# Side-chain swaps in a nanobody against a HicB-like antitoxin

The target was a protein containing a HicB-like antitoxin domain, and the sequence used may cover only that domain. The site ran across its beta strands, the adjoining loops and one face of a helix.

Target sequence: MKYLIEIFWSEEDEGYIAVVPDLPGCSAWGATPEEAIREIQDAAAAWVEACRKSGDSIPEPVTKTRNAA

Starting nanobody (VHH): EVQLVESGGGLVQPGGSLRLSCAASGFLLSKIRYIGWVRRAPGKGEELVARFDIKEGSTSYADSVKGRFTISADISKNTAYLQMNSLRVEDTAVYYCARVFRLYDTDDFAIGYWGQGTLVTVSS

Here is the predicted structure of the unmutated complex.
Amino acid sequence: MKYLIEIFWSEEDEGYIAVVPDLPGCSAWGATPEEAIREIQDAAAAWVEACRKSGDSIPEPVTKTRNAA
Amino acid sequence: EVQLVESGGGLVQPGGSLRLSCAASGFLLSKIRYIGWVRRAPGKGEELVARFDIKEGSTSYADSVKGRFTISADISKNTAYLQMNSLRVEDTAVYYCARVFRLYDTDDFAIGYWGQGTLVTVSS
Repeated sequence: MKYLIEIFWSEEDEGYIAVVPDLPGCSAWGATPEEAIREIQDAAAAWVEACRKSGDSIPEPVTKTRNAA
Repeated sequence: EVQLVESGGGLVQPGGSLRLSCAASGFLLSKIRYIGWVRRAPGKGEELVARFDIKEGSTSYADSVKGRFTISADISKNTAYLQMNSLRVEDTAVYYCARVFRLYDTDDFAIGYWGQGTLVTVSS
């Protein structure tokens, strides 16, 4: 996977949320960080497929690491 | 196996109504926090149009659909619904049912598990 993945603990969902900043709205959940990493790969594939189905261009992976604010 | 299967889409005239269904399998809606409906139209990206807090029973809607769309869930049938009234041409999109997650401690939400989608076409 070429996209940056961010993972954080969620008290609300009692687990880890993974997100892909360059794929707006793409996320997944896992009970462990390892599970969240596995799930976000499937979520990104589904996100890309939905993007193709609507005829939109697939975003390039441009986010690298956390930028200083 | 976690799946969300959307149904109920179709062709409808402006001003009409449709009810979308989202059958969940491989997990129980009672075990997650939020379920939502997302739509995607060419060139528009994704829009989270409705979100339902399974635990607290509260709802949230995008301004573009507020007052016209109603999200609900039937826990006993493990199914979520989107009632769409007063439909407009700009509501034309593929509609997806999804588990959604709050981003960090914000009021912004991200879309998780996606279904296959159901097409809604609003045209005279």

Nothing here was measured: both the structures and the changes in binding were computed. Numbering is sequential along each chain and follows no antibody scheme. Each design made one swap in the template, meaning the best nanobody up to that point.

## CDR3 along the target's strands

The first swap was Y104G in CDR3, where the tyrosine had hydrogen-bonded to target E6 and rested against F8. According to the prediction, the variant bound about as well as the template, which was kept. Glycine made no lasting contact, so the tyrosine apparently added little in this background.

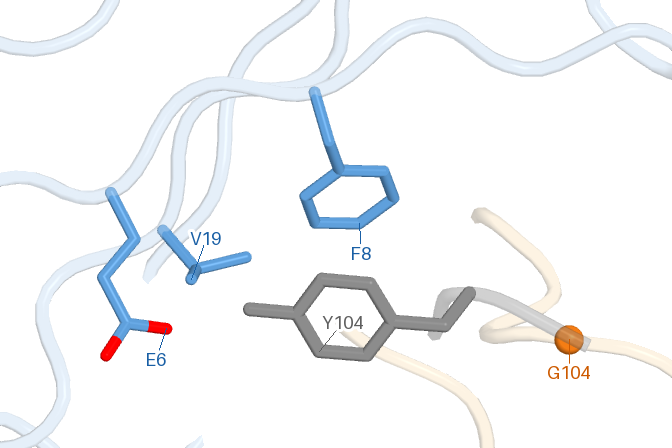
Y104G near target E6, F8 and V19, with the old side chain in gray, the new residue in orange and target residues in blue. In every panel, a dashed line is a polar contact in that particular model; the discussion ignores those that don't recur across predictions.

L103I changed the neighboring leucine, which had leaned on target V19. After the swap, the binder was predicted to hold on about as tightly as the template, so leucine stayed. Isoleucine only grazed target F8, suggesting that the V19 contact mattered little.

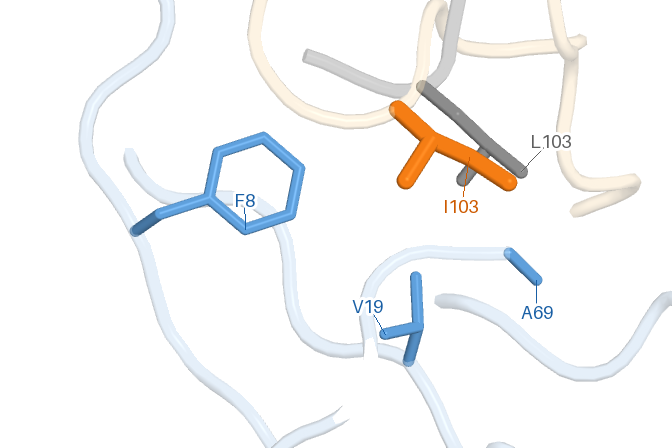
L103I with target F8, V19 and A69.

G112Q added a side chain late in CDR3, where glycine had offered only a backbone hydrogen bond to target S27. Put simply, it made the modelled binder stick far more tightly, and this design became the template. Glutamine lay against target S27 and A28 and hydrogen-bonded to E39 and the W29 backbone. Elsewhere, binder R40 and E46 gained contacts with target W47 and binder A110 with target G25, while E46 lost its bond to the G25 backbone. The long polar side chain probably helped by bridging a strand and the helix.

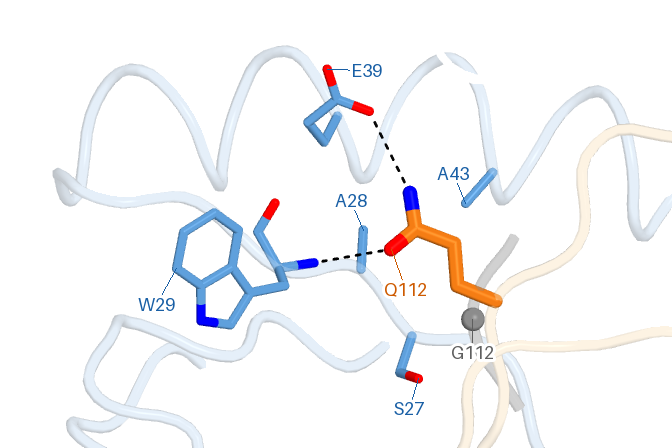
G112Q with target S27, A28, W29, E39 and A43.

Y104G was then tried on this template, where the tyrosine touched target F8 and hydrogen-bonded to both E6 and R66. As a variant of the Q112 template, it was a far weaker binder in the prediction and was dropped. Glycine again offered no persistent contact. The bond to R66 may have raised the tyrosine's value, and a swap that was harmless in one background proved costly in another.

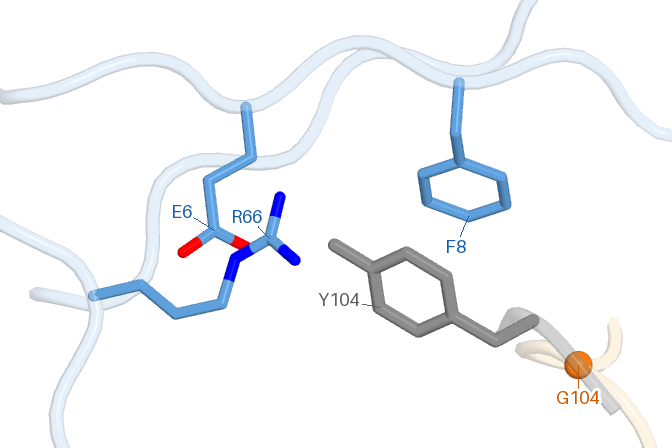
Y104G with target E6, F8 and R66.

## The acidic loop and the nonpolar patch beside it

R102I replaced a CDR3 arginine that formed a salt bridge with target E12. The prediction had this variant binding far worse than the template, so arginine stayed. Isoleucine scarcely reached E12, and binder Y34, F101 and Y104 lost contacts with target E12, A28 and E6, respectively. The charge pair probably also steadied the surrounding interface.

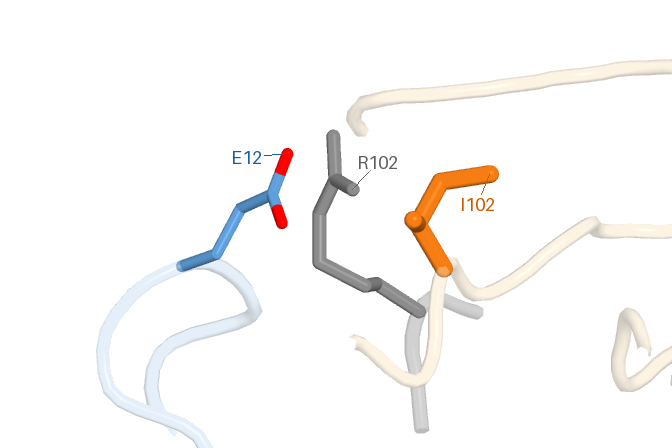
R102I with target E12.

F101M exchanged the CDR3 ring that sat among target D13, I17, A28 and W29. After this swap, the computed hold was much looser than the template's, and phenylalanine was retained. Methionine touched all the same residues plus target S27, although binder Q112 lost its own S27 contact. The contacts alone did not explain so large a drop, but a flat, rigid ring may have fitted this patch better than a flexible chain.

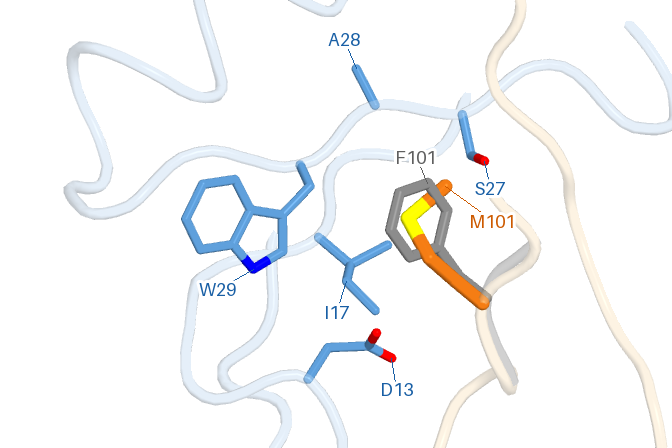
F101M with target D13, I17, S27, A28 and W29.

R99I replaced the CDR3 arginine that paired with target D13 and lay against W29. In short, it made the binder stick far less tightly in the model, and it was rejected. The variant could not be placed reliably on the target, so its contacts were unknown. Isoleucine presumably lacked both the charge for the aspartate and the reach to cover the tryptophan.

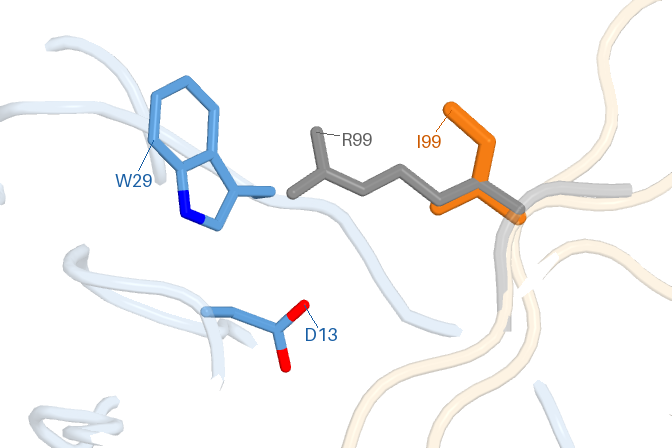
R99I laid onto the earlier design's pose, with target D13 and W29.

## The strand edge and the helix

I111P changed a CDR3 residue whose backbone hydrogen-bonded to target G25 and S27. This variant of the template was a stronger predicted binder and became the new template, carrying Q112 along. Proline kept the S27 bonds and, having no backbone NH, simply rested against G25. Binder E46, L103 and Q112 lost contacts with target W47, F8 and S27, respectively. Since extra contacts could hardly explain the gain, the ring may have held the backbone in a shape suited to the strand edge.

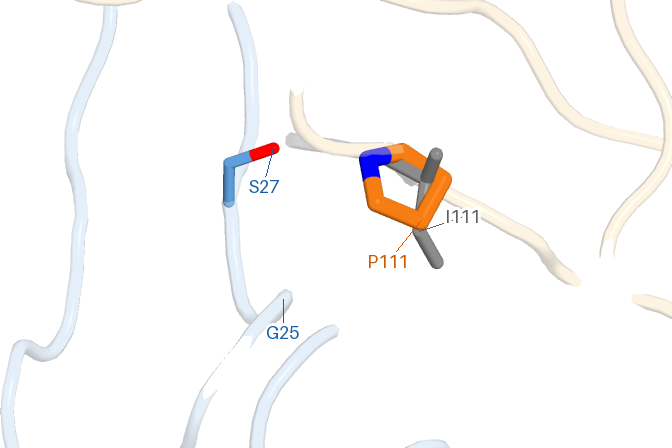
I111P with target G25 and S27.

Q112S shortened the glutamine that touched target A28 and bonded to E39 and the W29 backbone. According to the model, the variant bound far worse than the template, and it was discarded. Serine bonded only to the target's S27 backbone. New contacts from binder E46 and Y113 to target W47, and from binder A110 to target S27, did not compensate. Serine was probably too short to span strand and helix.

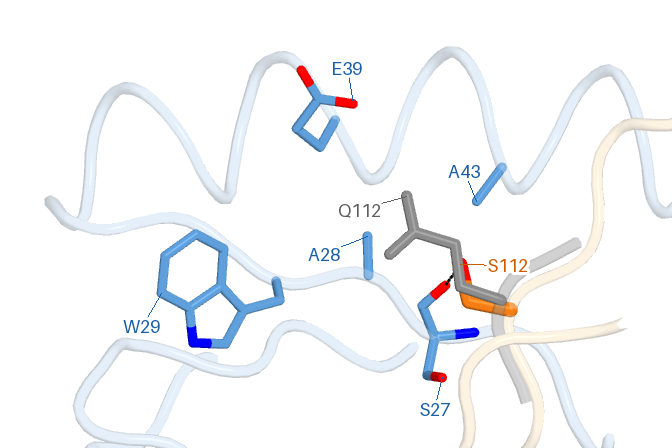
Q112S with target S27, A28, W29, E39 and A43.

Y113V replaced the CDR3 tyrosine resting on A50 of the target helix. With valine there, the binder was expected to hold on much more loosely than the template, so tyrosine stayed. Valine found no stable partner, while binder R40 lost target C51 and binder A110 lost target G25. The large ring may have braced nearby binder residues as well as covering the helix.

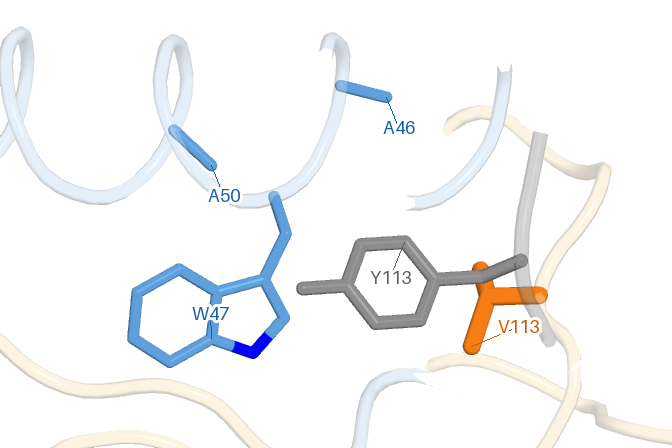
Y113V with target A46, W47 and A50.

## CDR1 and CDR3 across the site

R33S took away a CDR1 arginine that lay against target E12 and formed a salt bridge with it. Put simply, the modelled binder stuck much as before, and the template was unchanged. Serine still touched E12 and hydrogen-bonded to its backbone and to target D13, while binder F101 and R102 lost close packing with D13 and E12, respectively. Either the new bonds offset the losses or this salt bridge was worth little.

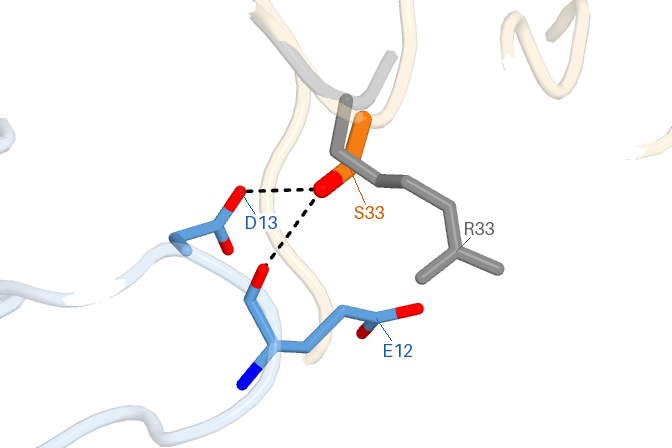
R33S with target E12 and D13.

Y113E put an acid in place of the tyrosine covering target A50. As a variant of the template, it was computed to be a far weaker binder and was set aside. Glutamate did not settle on the target, the same R40 and A110 contacts vanished as with valine, and binder P111 lost its main-chain pairing with target S27. Because a nonpolar and a charged replacement both fared badly, the missing ring was the likelier common cause.

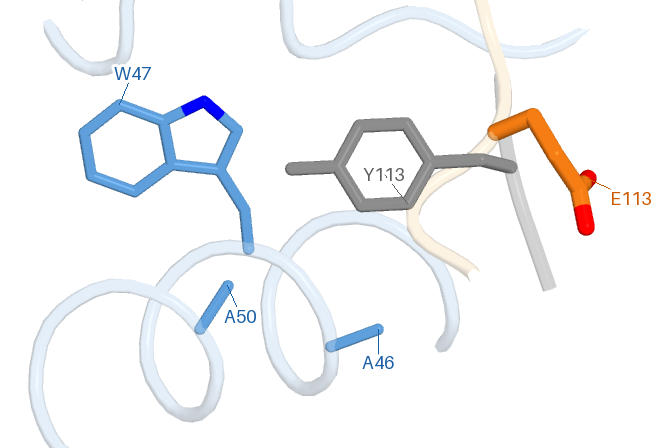
Y113E with target A46, W47 and A50.

Q112L put a nonpolar side chain where glutamine met target A28, W29 and E39. The variant was predicted to bind far worse than the template, so glutamine remained. Leucine touched only target S27, binder P111 lost its main-chain pairing with that residue, and binder Y113 left target A50. Together with serine, this suggested that the position needed both length and a hydrogen-bonding tip.

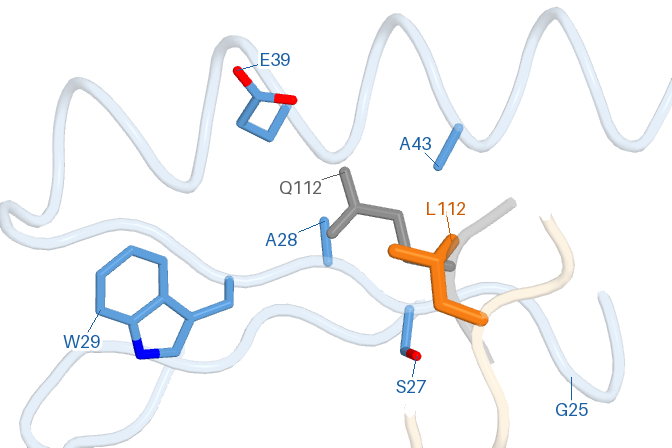
Q112L with target G25, S27, A28, W29, E39 and A43.

Y104W enlarged the ring that hydrogen-bonded to target E6 and touched F8. After the swap, the binder's modelled grip was far looser than the template's, and tyrosine was kept. Tryptophan lay against both residues but made no hydrogen bond. Binder Q112 regained target S27, while binder Y113 lost target A50. In this background the tyrosine hydroxyl probably mattered, though the added bulk may also have shifted CDR3.

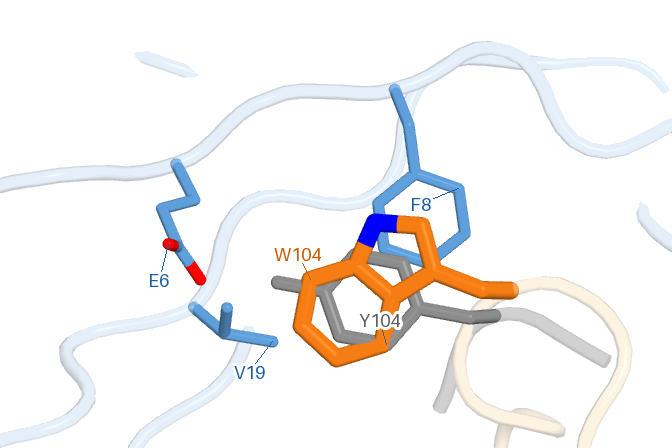
Y104W with target E6, F8 and V19.

P111D replaced the proline that rested on target G25 and bonded through its backbone to S27. In plain terms, it made the binder stick much less tightly in the prediction, so proline stayed. No trustworthy binding arrangement emerged, which left the cause uncertain. Aspartate may have loosened the loop while placing a charge against the target's backbone carbonyls.

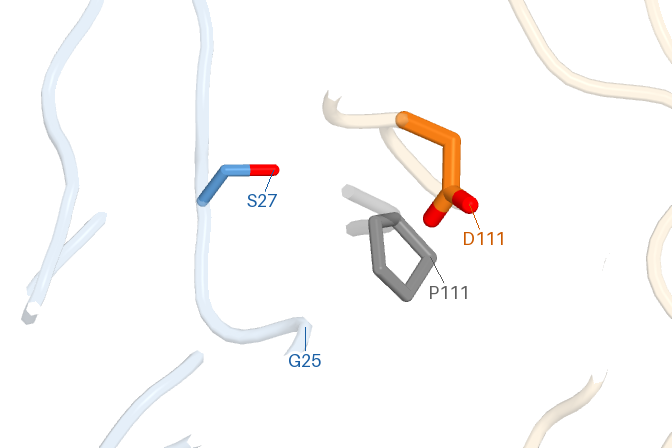
P111D with target G25 and S27.

R33H returned to the CDR1 arginine paired with target E12. This variant was predicted to be about as effective a binder as the template and was not adopted. Histidine touched E12 without a salt bridge. Taken with the serine result, this suggested that positive charge was dispensable here.

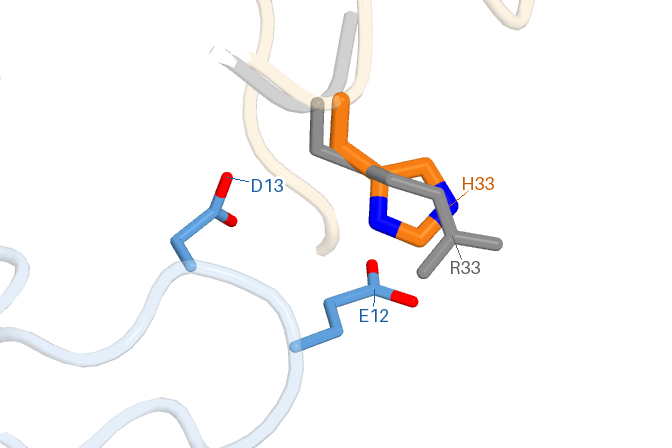
R33H with target E12 and D13.

F101I put a branched aliphatic chain in place of the ring contacting target D13, I17, S27, A28 and W29. According to the prediction, the variant bound far worse than the template, and it was dropped. Isoleucine kept I17, S27 and A28 but missed D13 and W29, and binder P111 lost its main-chain pairing with target S27. As with methionine, being hydrophobic seemed insufficient without the ring's shape.

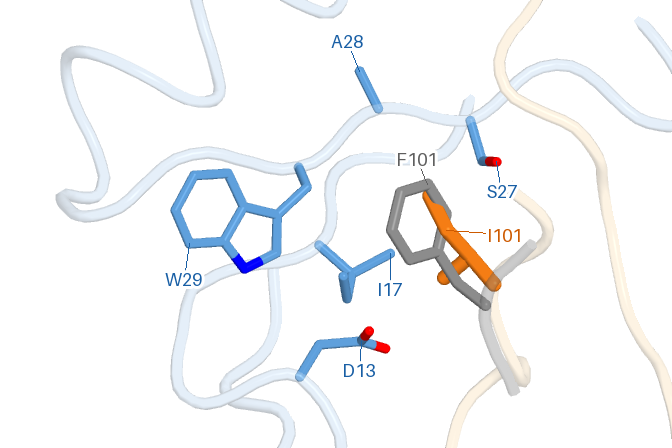
F101I with target D13, I17, S27, A28 and W29.

## What the target wants from a binder

The best design overall was G112Q+I111P. It was predicted to bind far better than the starting nanobody, and its interface was modelled with confidence.

Final sequence: EVQLVESGGGLVQPGGSLRLSCAASGFLLSKIRYIGWVRRAPGKGEELVARFDIKEGSTSYADSVKGRFTISADISKNTAYLQMNSLRVEDTAVYYCARVFRLYDTDDFAPQYWGQGTLVTVSS

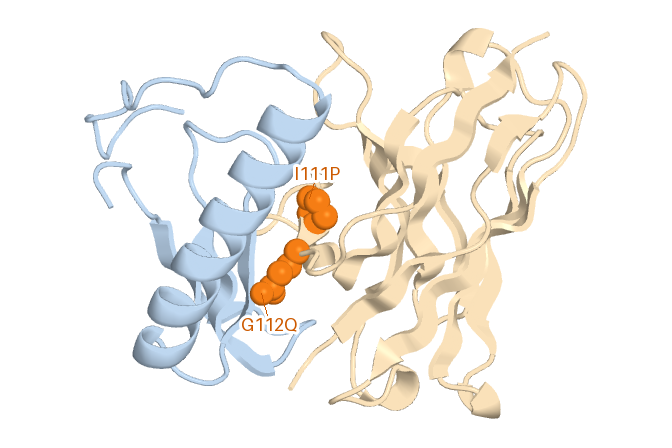
The whole final complex, with the target in pale blue, the binder in pale orange and the side chains changed by G112Q+I111P as orange spheres.

The predictions favored an interface carried by CDR3. At the target's strand edge, they preferred proline at binder position 111, with its backbone bonded to target S27, followed by a glutamine long and polar enough to reach target W29 and E39. At the acidic loop, they favored binder R99 and R102 opposite target D13 and E12. They also favored specific aromatics on the binder: F101 on the patch around target I17 and W29, Y113 against the helix and, once Q112 was present, Y104 bonded to target E6.

Binder positions 33 and 103 tolerated the swaps tried, with no predicted gain. The predictions argued against replacing the CDR3 arginines with isoleucine, trading those aromatics for other shapes, putting acids at 111 or 113, and making 112 short or nonpolar. They also favored rechecking a seemingly dispensable side chain whenever the template changed.